# Fitting a minibinder to a CdiI immunity protein

This site posed a problem of mixed chemistry. Its helices exposed leucines, valines and aromatic rings, while aspartates, glutamates and asparagines lay among and beside them. A binder had to cover the apolar surface and still leave the neighboring polar groups with either a partner or access to water.

The target was a CdiI immunity protein domain-containing protein from Eubacteriales, possibly just one domain of it: MDESVQVKSIFNDFYVLFNANKGVLALYDKYKDSNLFMALIGNLDLAVESDANMIMKETYAFYKRYADRELSDEDWDAAVEDFKRINNAWDNQWCKEHMLELLGILEAQEKERKSKQVA

The starting design was a 94-residue helical minibinder: SEEKKEQYREQLRELFTQIKERIKKVSKEEFKKNPKEYLNLLVLMRKILARNPELLDEIKEVYEALAELVKGVDNKKIKKEFKELKKLIKKVKQ

Modelled complex:
Amino acid sequence: MDESVQVKSIFNDFYVLFNANKGVLALYDKYKDSNLFMALIGNLDLAVESDANMIMKETYAFYKRYADRELSDEDWDAAVEDFKRINNAWDNQWCKEHMLELLGILEAQEKERKSKQVA
Amino acid sequence: SEEKKEQYREQLRELFTQIKERIKKVSKEEFKKNPKEYLNLLVLMRKILARNPELLDEIKEVYEALAELVKGVDNKKIKKEFKELKKLIKKVKQ
């Protein structure tokens, strides 16, 4: 599965979990190898201490802002600043842990694109 | 809210109960094929137990079901996480 498609799928499924009656077991079966998913499910108790829907809107928007495109050095500086701003604003470990996984996904994507460009 | 936390705890109880039953059917050969899944599970259980001691019984049962499989692997990360989970289970039982 394409990484961007998996990220979108995970976020959609967690939106359903928070707002409807979808079970944790079904999500585990689908995503048990995903570090992003594990960060989201492992801290659900902390998600409810804040506005999980608003956090996920902002963290997904962060991912979408930088995913699936070429990132300049200026883009990376902006991404790091967005990362800091979002985590400082929410001050919530659930937010911080899945933001770290999103940043890691972006780093891996950029590293892969750069390796193809050298060819 | 505390009601939402308890809702998620109940879903996690069902998850761990189902995982325990699946592990009982896993051979050592099957266990070795996907170490990432079981490493992720061990980390998840430790993280959840640390903040949710009321899930001790369900997590302990998964831990016990994994014990023989973990003895049979040569994987430092899995053995380390299994040992850390054991320490936490002992601490919470007190």

Every structure and every effect on binding below came from computational prediction, not measurement. Each variant was built on, and compared with, the best design so far, called the template. All replacements were in the binder, which met the target through helices 1 and 3.

## Helices 1 and 3 across the site

The first variant combined L12->F and R51->F, and I'd call it a heavy loss for predicted binding. In helix 1, F12 reached target L44. In helix 3, R51 had formed a salt bridge with target D45 and hydrogen bonds to target N43 and the G42 backbone, whereas F51 merely lay against target D45 and V48. Leaving those polar groups unpaired may have been costly, although the two replacements were not separated.

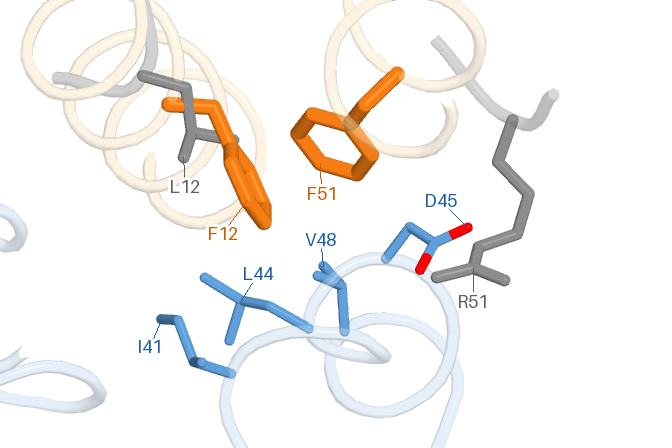
R51->F and L12->F near target I41, L44, D45 and V48, with the old binder laid onto the new pose; old side chains are gray, new ones orange and target residues blue. Dashes in these pictures mark polar contacts in a single prediction; the text counts only contacts that most of the models share.

With L15->A and N34->H, the model left the interface about as strong as before. Binder L15 had touched target V24, L25 and Y28, and alanine kept only L25. Binder I19 and R22 also settled against that leucine, perhaps compensating. Loop position 34 made little contact in either form.

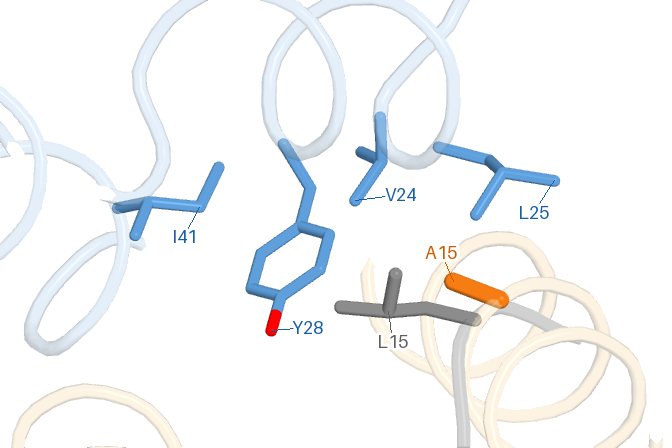
L15->A beside target V24, L25, Y28 and I41.

Taken alone, K36->S was expected to bind about as tightly as the template. This helix 3 lysine had donated a hydrogen bond to target N35, while serine only grazed target D33. The bond appeared dispensable, though new contacts from binder Q7 and Q11 may have masked its loss.

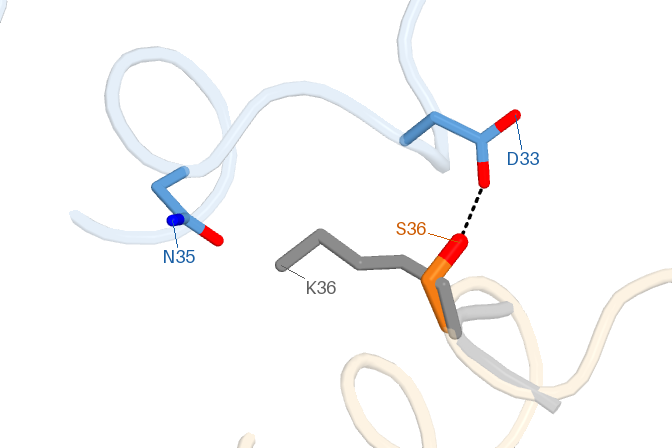
K36->S beside target D33 and N35.

The pair R22->P and L44->I seemed not to matter for predicted binding. Proline, usually awkward in a helix, removed the salt bridge from helix 1 to target D29. Binder I44 kept the leucine's contacts with target M38 and I41 and added G42, suggesting that either aliphatic shape could fit.

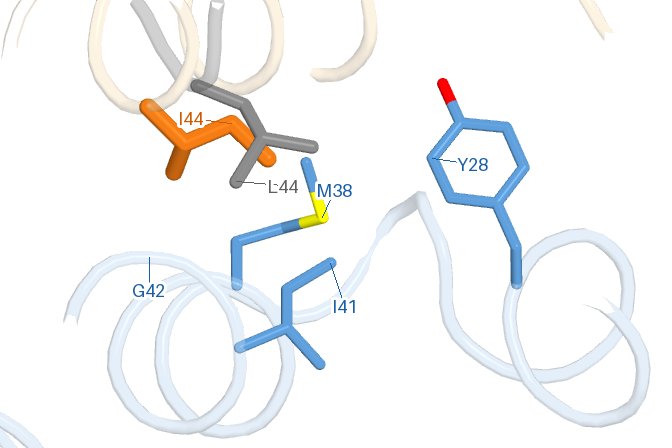
L44->I among target Y28, M38, I41 and G42.

## The apolar patches

Together, Y8->R and Q18->E seemed to diminish predicted affinity. Binder Y8 had rested on target F18, L44 and V48, and arginine lost V48. E18 still touched target L25, but binder Q11 lost its hydrogen bond to the target V24 backbone. Both replacements put charge against apolar surface, where shedding water is expensive, so either could have contributed.

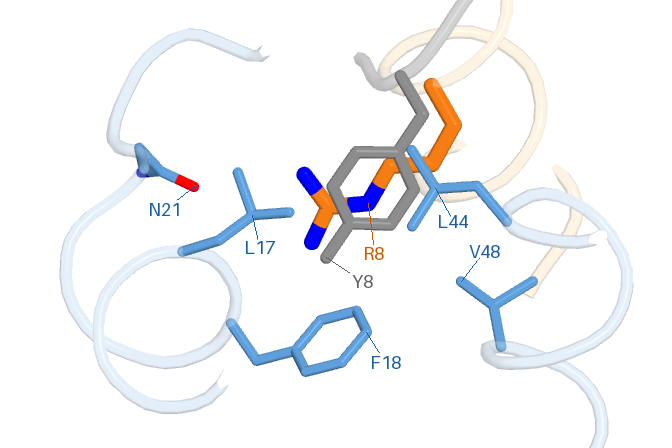
Y8->R near target L17, F18, N21, L44 and V48.

I'd call L44->W with R51->F neutral for predicted binding. Binder W44 extended beyond target M38 and I41 to L25 and Y28, and hydrogen-bonded to the I41 backbone. F51 again gave up the arginine's polar network. The larger ring may have offset that loss; in any case, F51 did not always bring a large penalty.

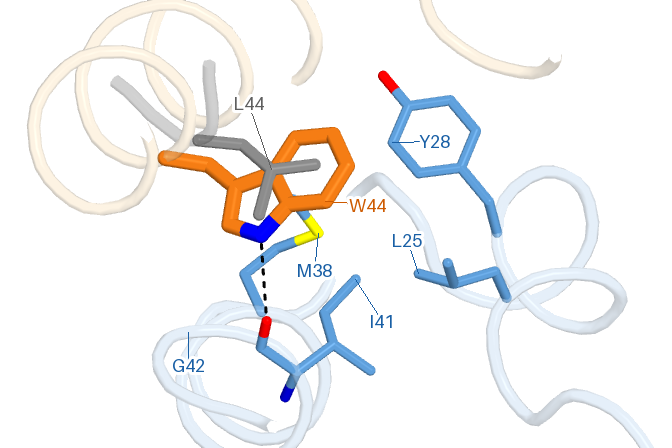
L44->W among target L25, Y28, M38, I41 and G42.

The model indicated that Q18->W with L41->Y greatly weakened the interface. Both new rings reached target Y28, with binder Y41 also hydrogen-bonding to it. Meanwhile, binder I19 lost its contact with that tyrosine, and binder R22 its salt bridge to target D29. Crowding around target Y28 was a plausible cause.

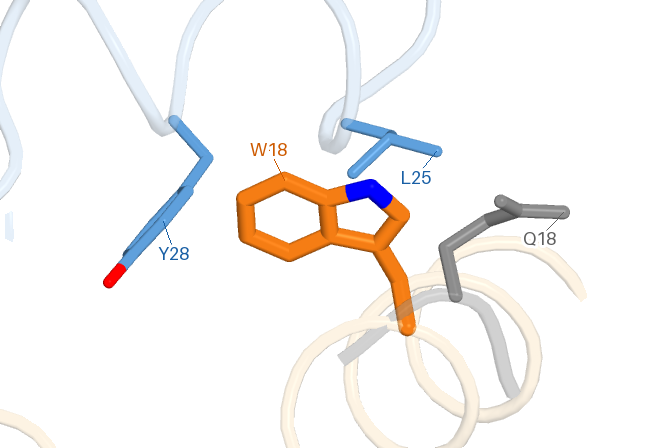
Q18->W beside target L25 and Y28.

## Helix 4 and the start of helix 1

On its own, G72->S was predicted to bind much like the template. Serine generally suits a helix somewhat better than glycine, but this position in helix 4 had no lasting contact with the target either way.

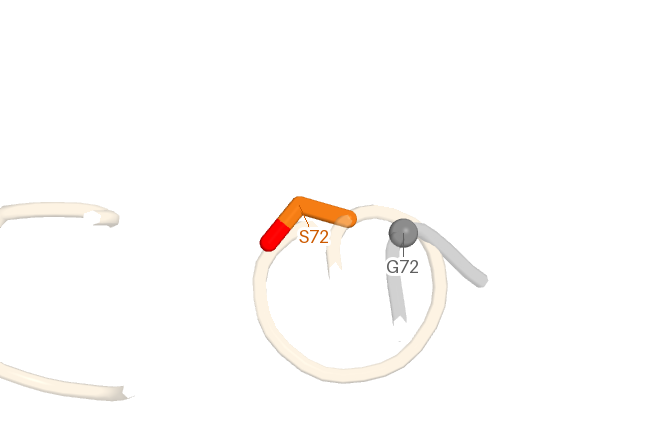
G72->S, with no target residue close enough to be drawn.

For K5->L with N52->I, the verdict was little change in predicted binding. Early in helix 1, leucine gave up the lysine's salt bridge to target E49 and lay against target D45 and V48. Binder I52, in a loop, also pressed on target D45, which the asparagine had only brushed. The starting design remained the template.

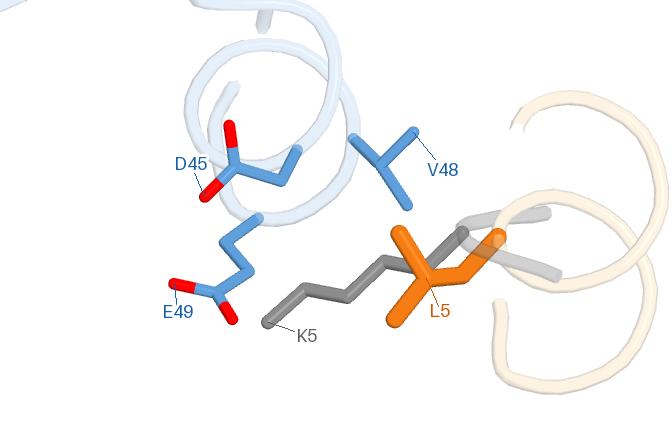
K5->L beside target D45, V48 and E49.

Y8->H with L15->R seemed to cut predicted affinity sharply. The model could not place this variant reliably, so no new contacts could be read. The old residues had covered target F18, L44 and V48, and target V24, L25 and Y28, respectively. Making both positions more polar at once may have deprived helix 1 of its hydrophobic footing.

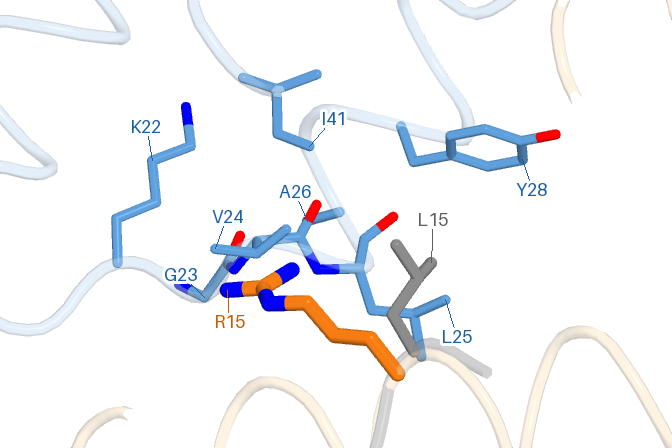
L15->R near target V24, L25 and Y28, with the variant laid onto the earlier design's pose.

I'd call K5->L by itself a gain for predicted binding, and it became the template. Leucine again traded the salt bridge with target E49 for packing on target D45 and V48. Nearby, binder K4 gained contact with target F18, while binder Q7 and Q11 hydrogen-bonded to target N21, so helix 1 may have seated better. The earlier neutral pair suggested that N52->I had offset this benefit.

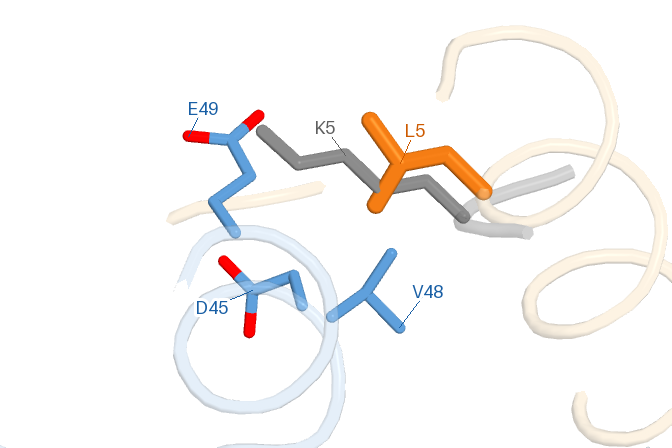
K5->L near target D45, V48 and E49.

## Position 8 and the face of helix 3

According to the model, Y8->F with E37->I strengthened the interface, and both were carried forward. In the template, binder Y8 had touched target L44 and D45. Without the hydroxyl, F8 nestled among target L17, F18, N21, L44 and V48, a largely apolar pocket. Binder I37 kept contact with target K32, giving up the glutamate's salt bridge to it but also removing a negative charge near target D33. Better burial, less repulsion or both could have accounted for the gain.

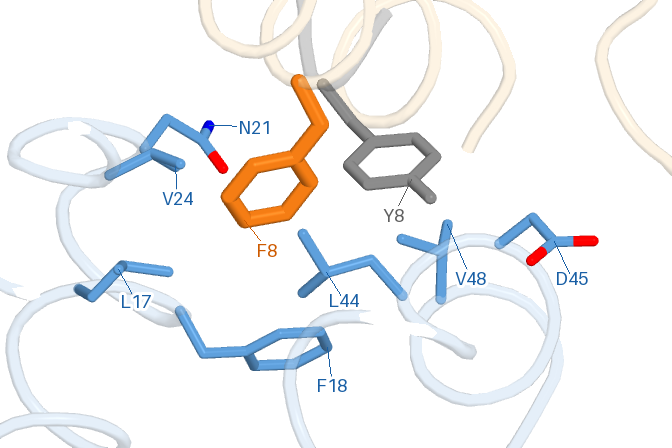
Y8->F among target L17, F18, N21, V24, L44, D45 and V48.

The variant carrying F8->V and R51->H was expected to bind less tightly than the template. Valine reached only target L44, leaving most of the pocket empty. Histidine kept a hydrogen bond to target N43 but lost the bond to the target G42 backbone and the salt bridge with target D45. Each shorter side chain did only part of its predecessor's job.

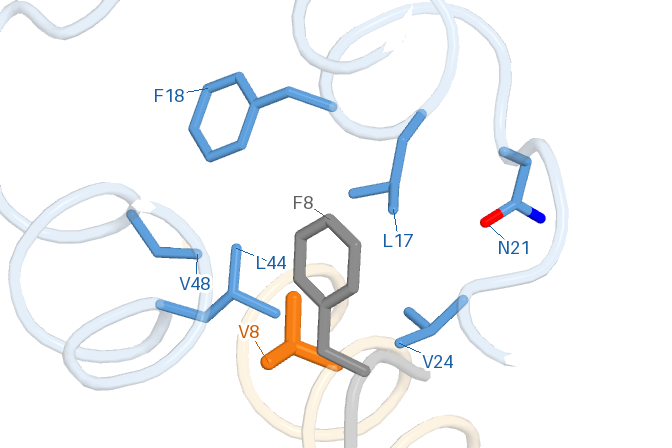
F8->V near target L17, F18, N21, V24, L44 and V48.

I37->Y with K47->R seemed to hurt predicted binding. Binder Y37 added packing and a hydrogen bond at target Y28, and R47 kept the salt bridge to target E97 while touching target G42. Binder K36 and N40 lost their packing on target D33 and M38, respectively, but the contacts did not clearly explain the decline.

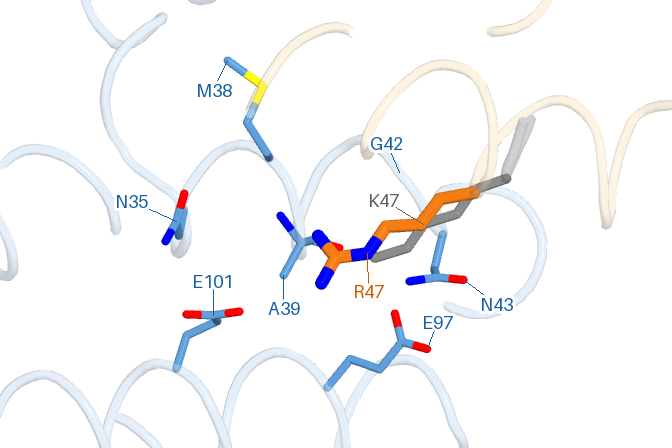
K47->R near target N35, M38, G42, N43 and E97.

L44->A with I48->A seemed to lower predicted affinity a great deal. Binder L44 had covered target M38 and I41, with I48 lightly touching nearby, and the alanines hardly reached the target. Over on helix 1, binder F8 also lost target L17, F18 and N21. Aliphatic bulk on helix 3 may therefore have helped position the whole binder.

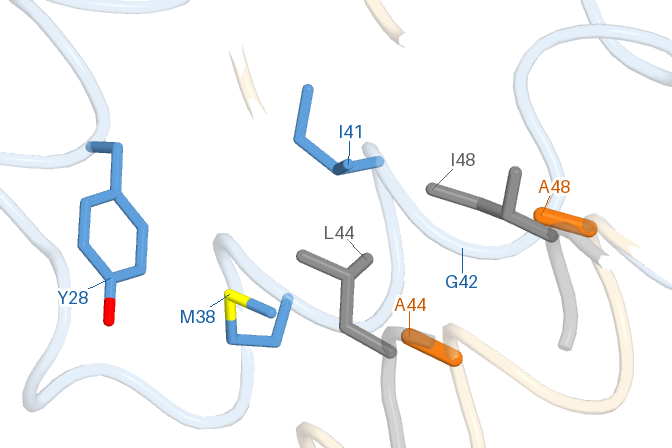
L44->A and I48->A facing target Y28, M38, I41 and G42.

## Helix 2 and the margins of the pocket

I'd call E29->K neutral for predicted binding. It reversed a charge on helix 2, but neither side chain made a persistent contact with the target, so there was no pairing to make or break.

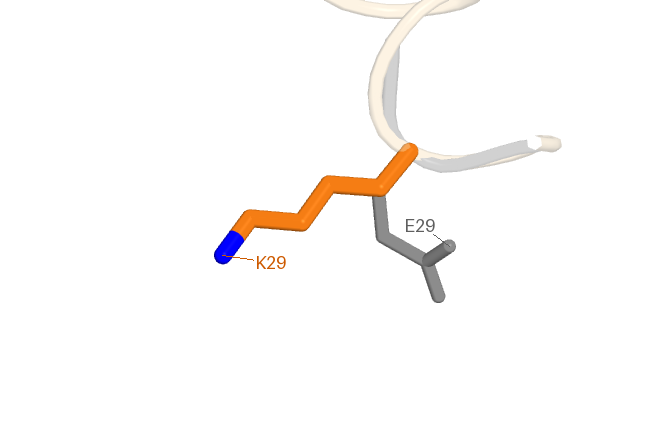
E29->K, with no target residue near enough to be shown.

The model found that Q11->Y with K47->N weakened the interface. Binder Q11 had hydrogen-bonded to the backbone of target N21, G23 and V24. Tyrosine kept only the N21 bond and leaned on target L17, which binder F8 no longer touched. N47, shorter and uncharged, lost the salt bridge to target E97. Either set of lost polar contacts could have been responsible.

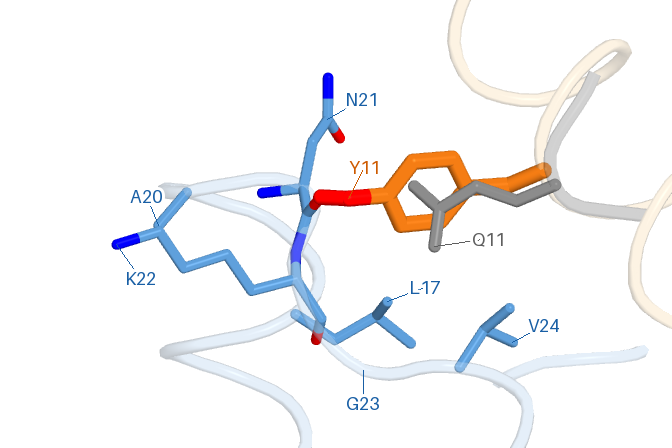
Q11->Y beside target L17, A20, N21, K22, G23 and V24.

Taken alone, L12->Y was expected to bind about as well as the template. The leucine had only skimmed target V24, whereas tyrosine packed on target L44 and hydrogen-bonded to the backbone of target I41 and L44. Binder R51, however, lost its hydrogen bonds to target G42 and N43, so the gains and losses may have canceled.

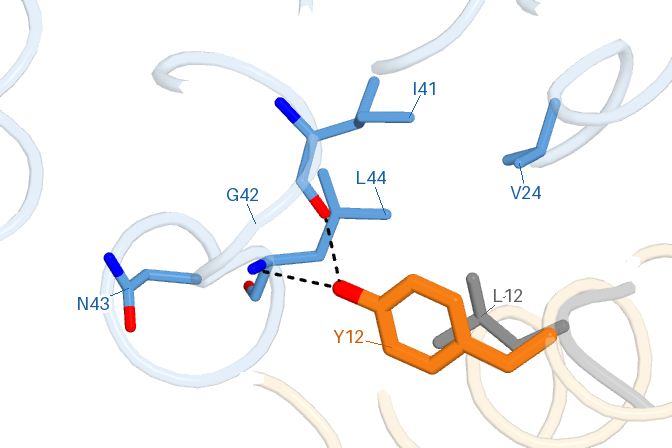
L12->Y near target V24, I41, G42, N43 and L44.

The reversion L5->K seemed to make little difference to predicted binding, and the template kept its leucine. Lysine retained contact with target D45 and recovered target V48 and the salt bridge to target E49. Leucine's earlier advantage thus appeared to depend on context, and was no longer evident with F8 and I37 present.

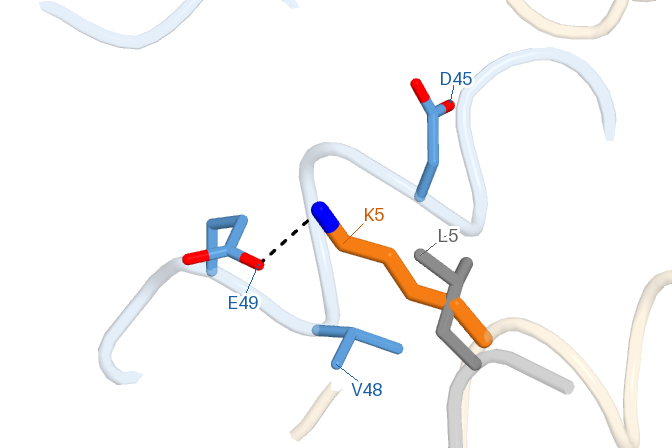
L5->K beside target D45, V48 and E49.

## The assembled interface

The best design overall carried K5->L, Y8->F and E37->I. It was predicted to bind far better than the starting design, with a confidently modelled interface.

Its sequence was: SEEKLEQFREQLRELFTQIKERIKKVSKEEFKKNPKIYLNLLVLMRKILARNPELLDEIKEVYEALAELVKGVDNKKIKKEFKELKKLIKKVKQ

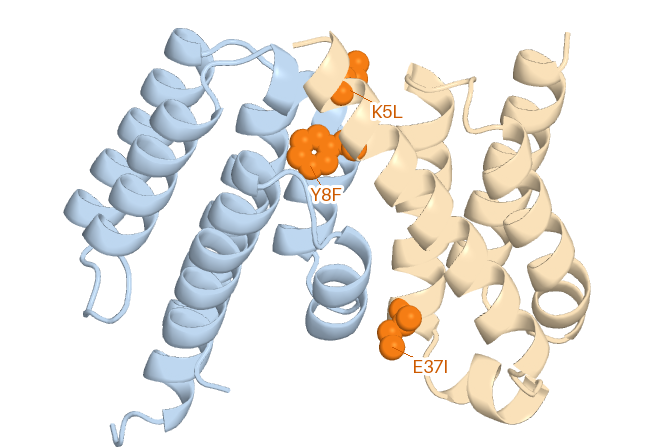
The whole final complex, with the target pale blue, the binder pale orange and the side chains that differ from the start as orange spheres.

Since most replacements came in pairs, the preferences for single positions remained inferences. The predictions favored two hydrophobic anchors on the binder: a phenylalanine at position 8, in the pocket around target L17, F18, L44 and V48, and a substantial apolar side chain at position 44, over target M38 and I41. Binder L15 and I19 covered the patch around target L25 and Y28, although alanine was tolerated at 15. Isoleucine suited position 37, beside target K32 and D33, and position 5 finally accepted either leucine or lysine.

Around those anchors, the predictions favored keeping binder Q11 against the target backbone from N21 to V24, K47 opposite target E97, and R51 at target G42, N43 and D45, though losing R51 was tolerated alongside W44. They disfavored variants that shrank the anchors, put charge at binder positions 8, 15 or 18, or added rings against target Y28 from binder positions 18, 37 or 41.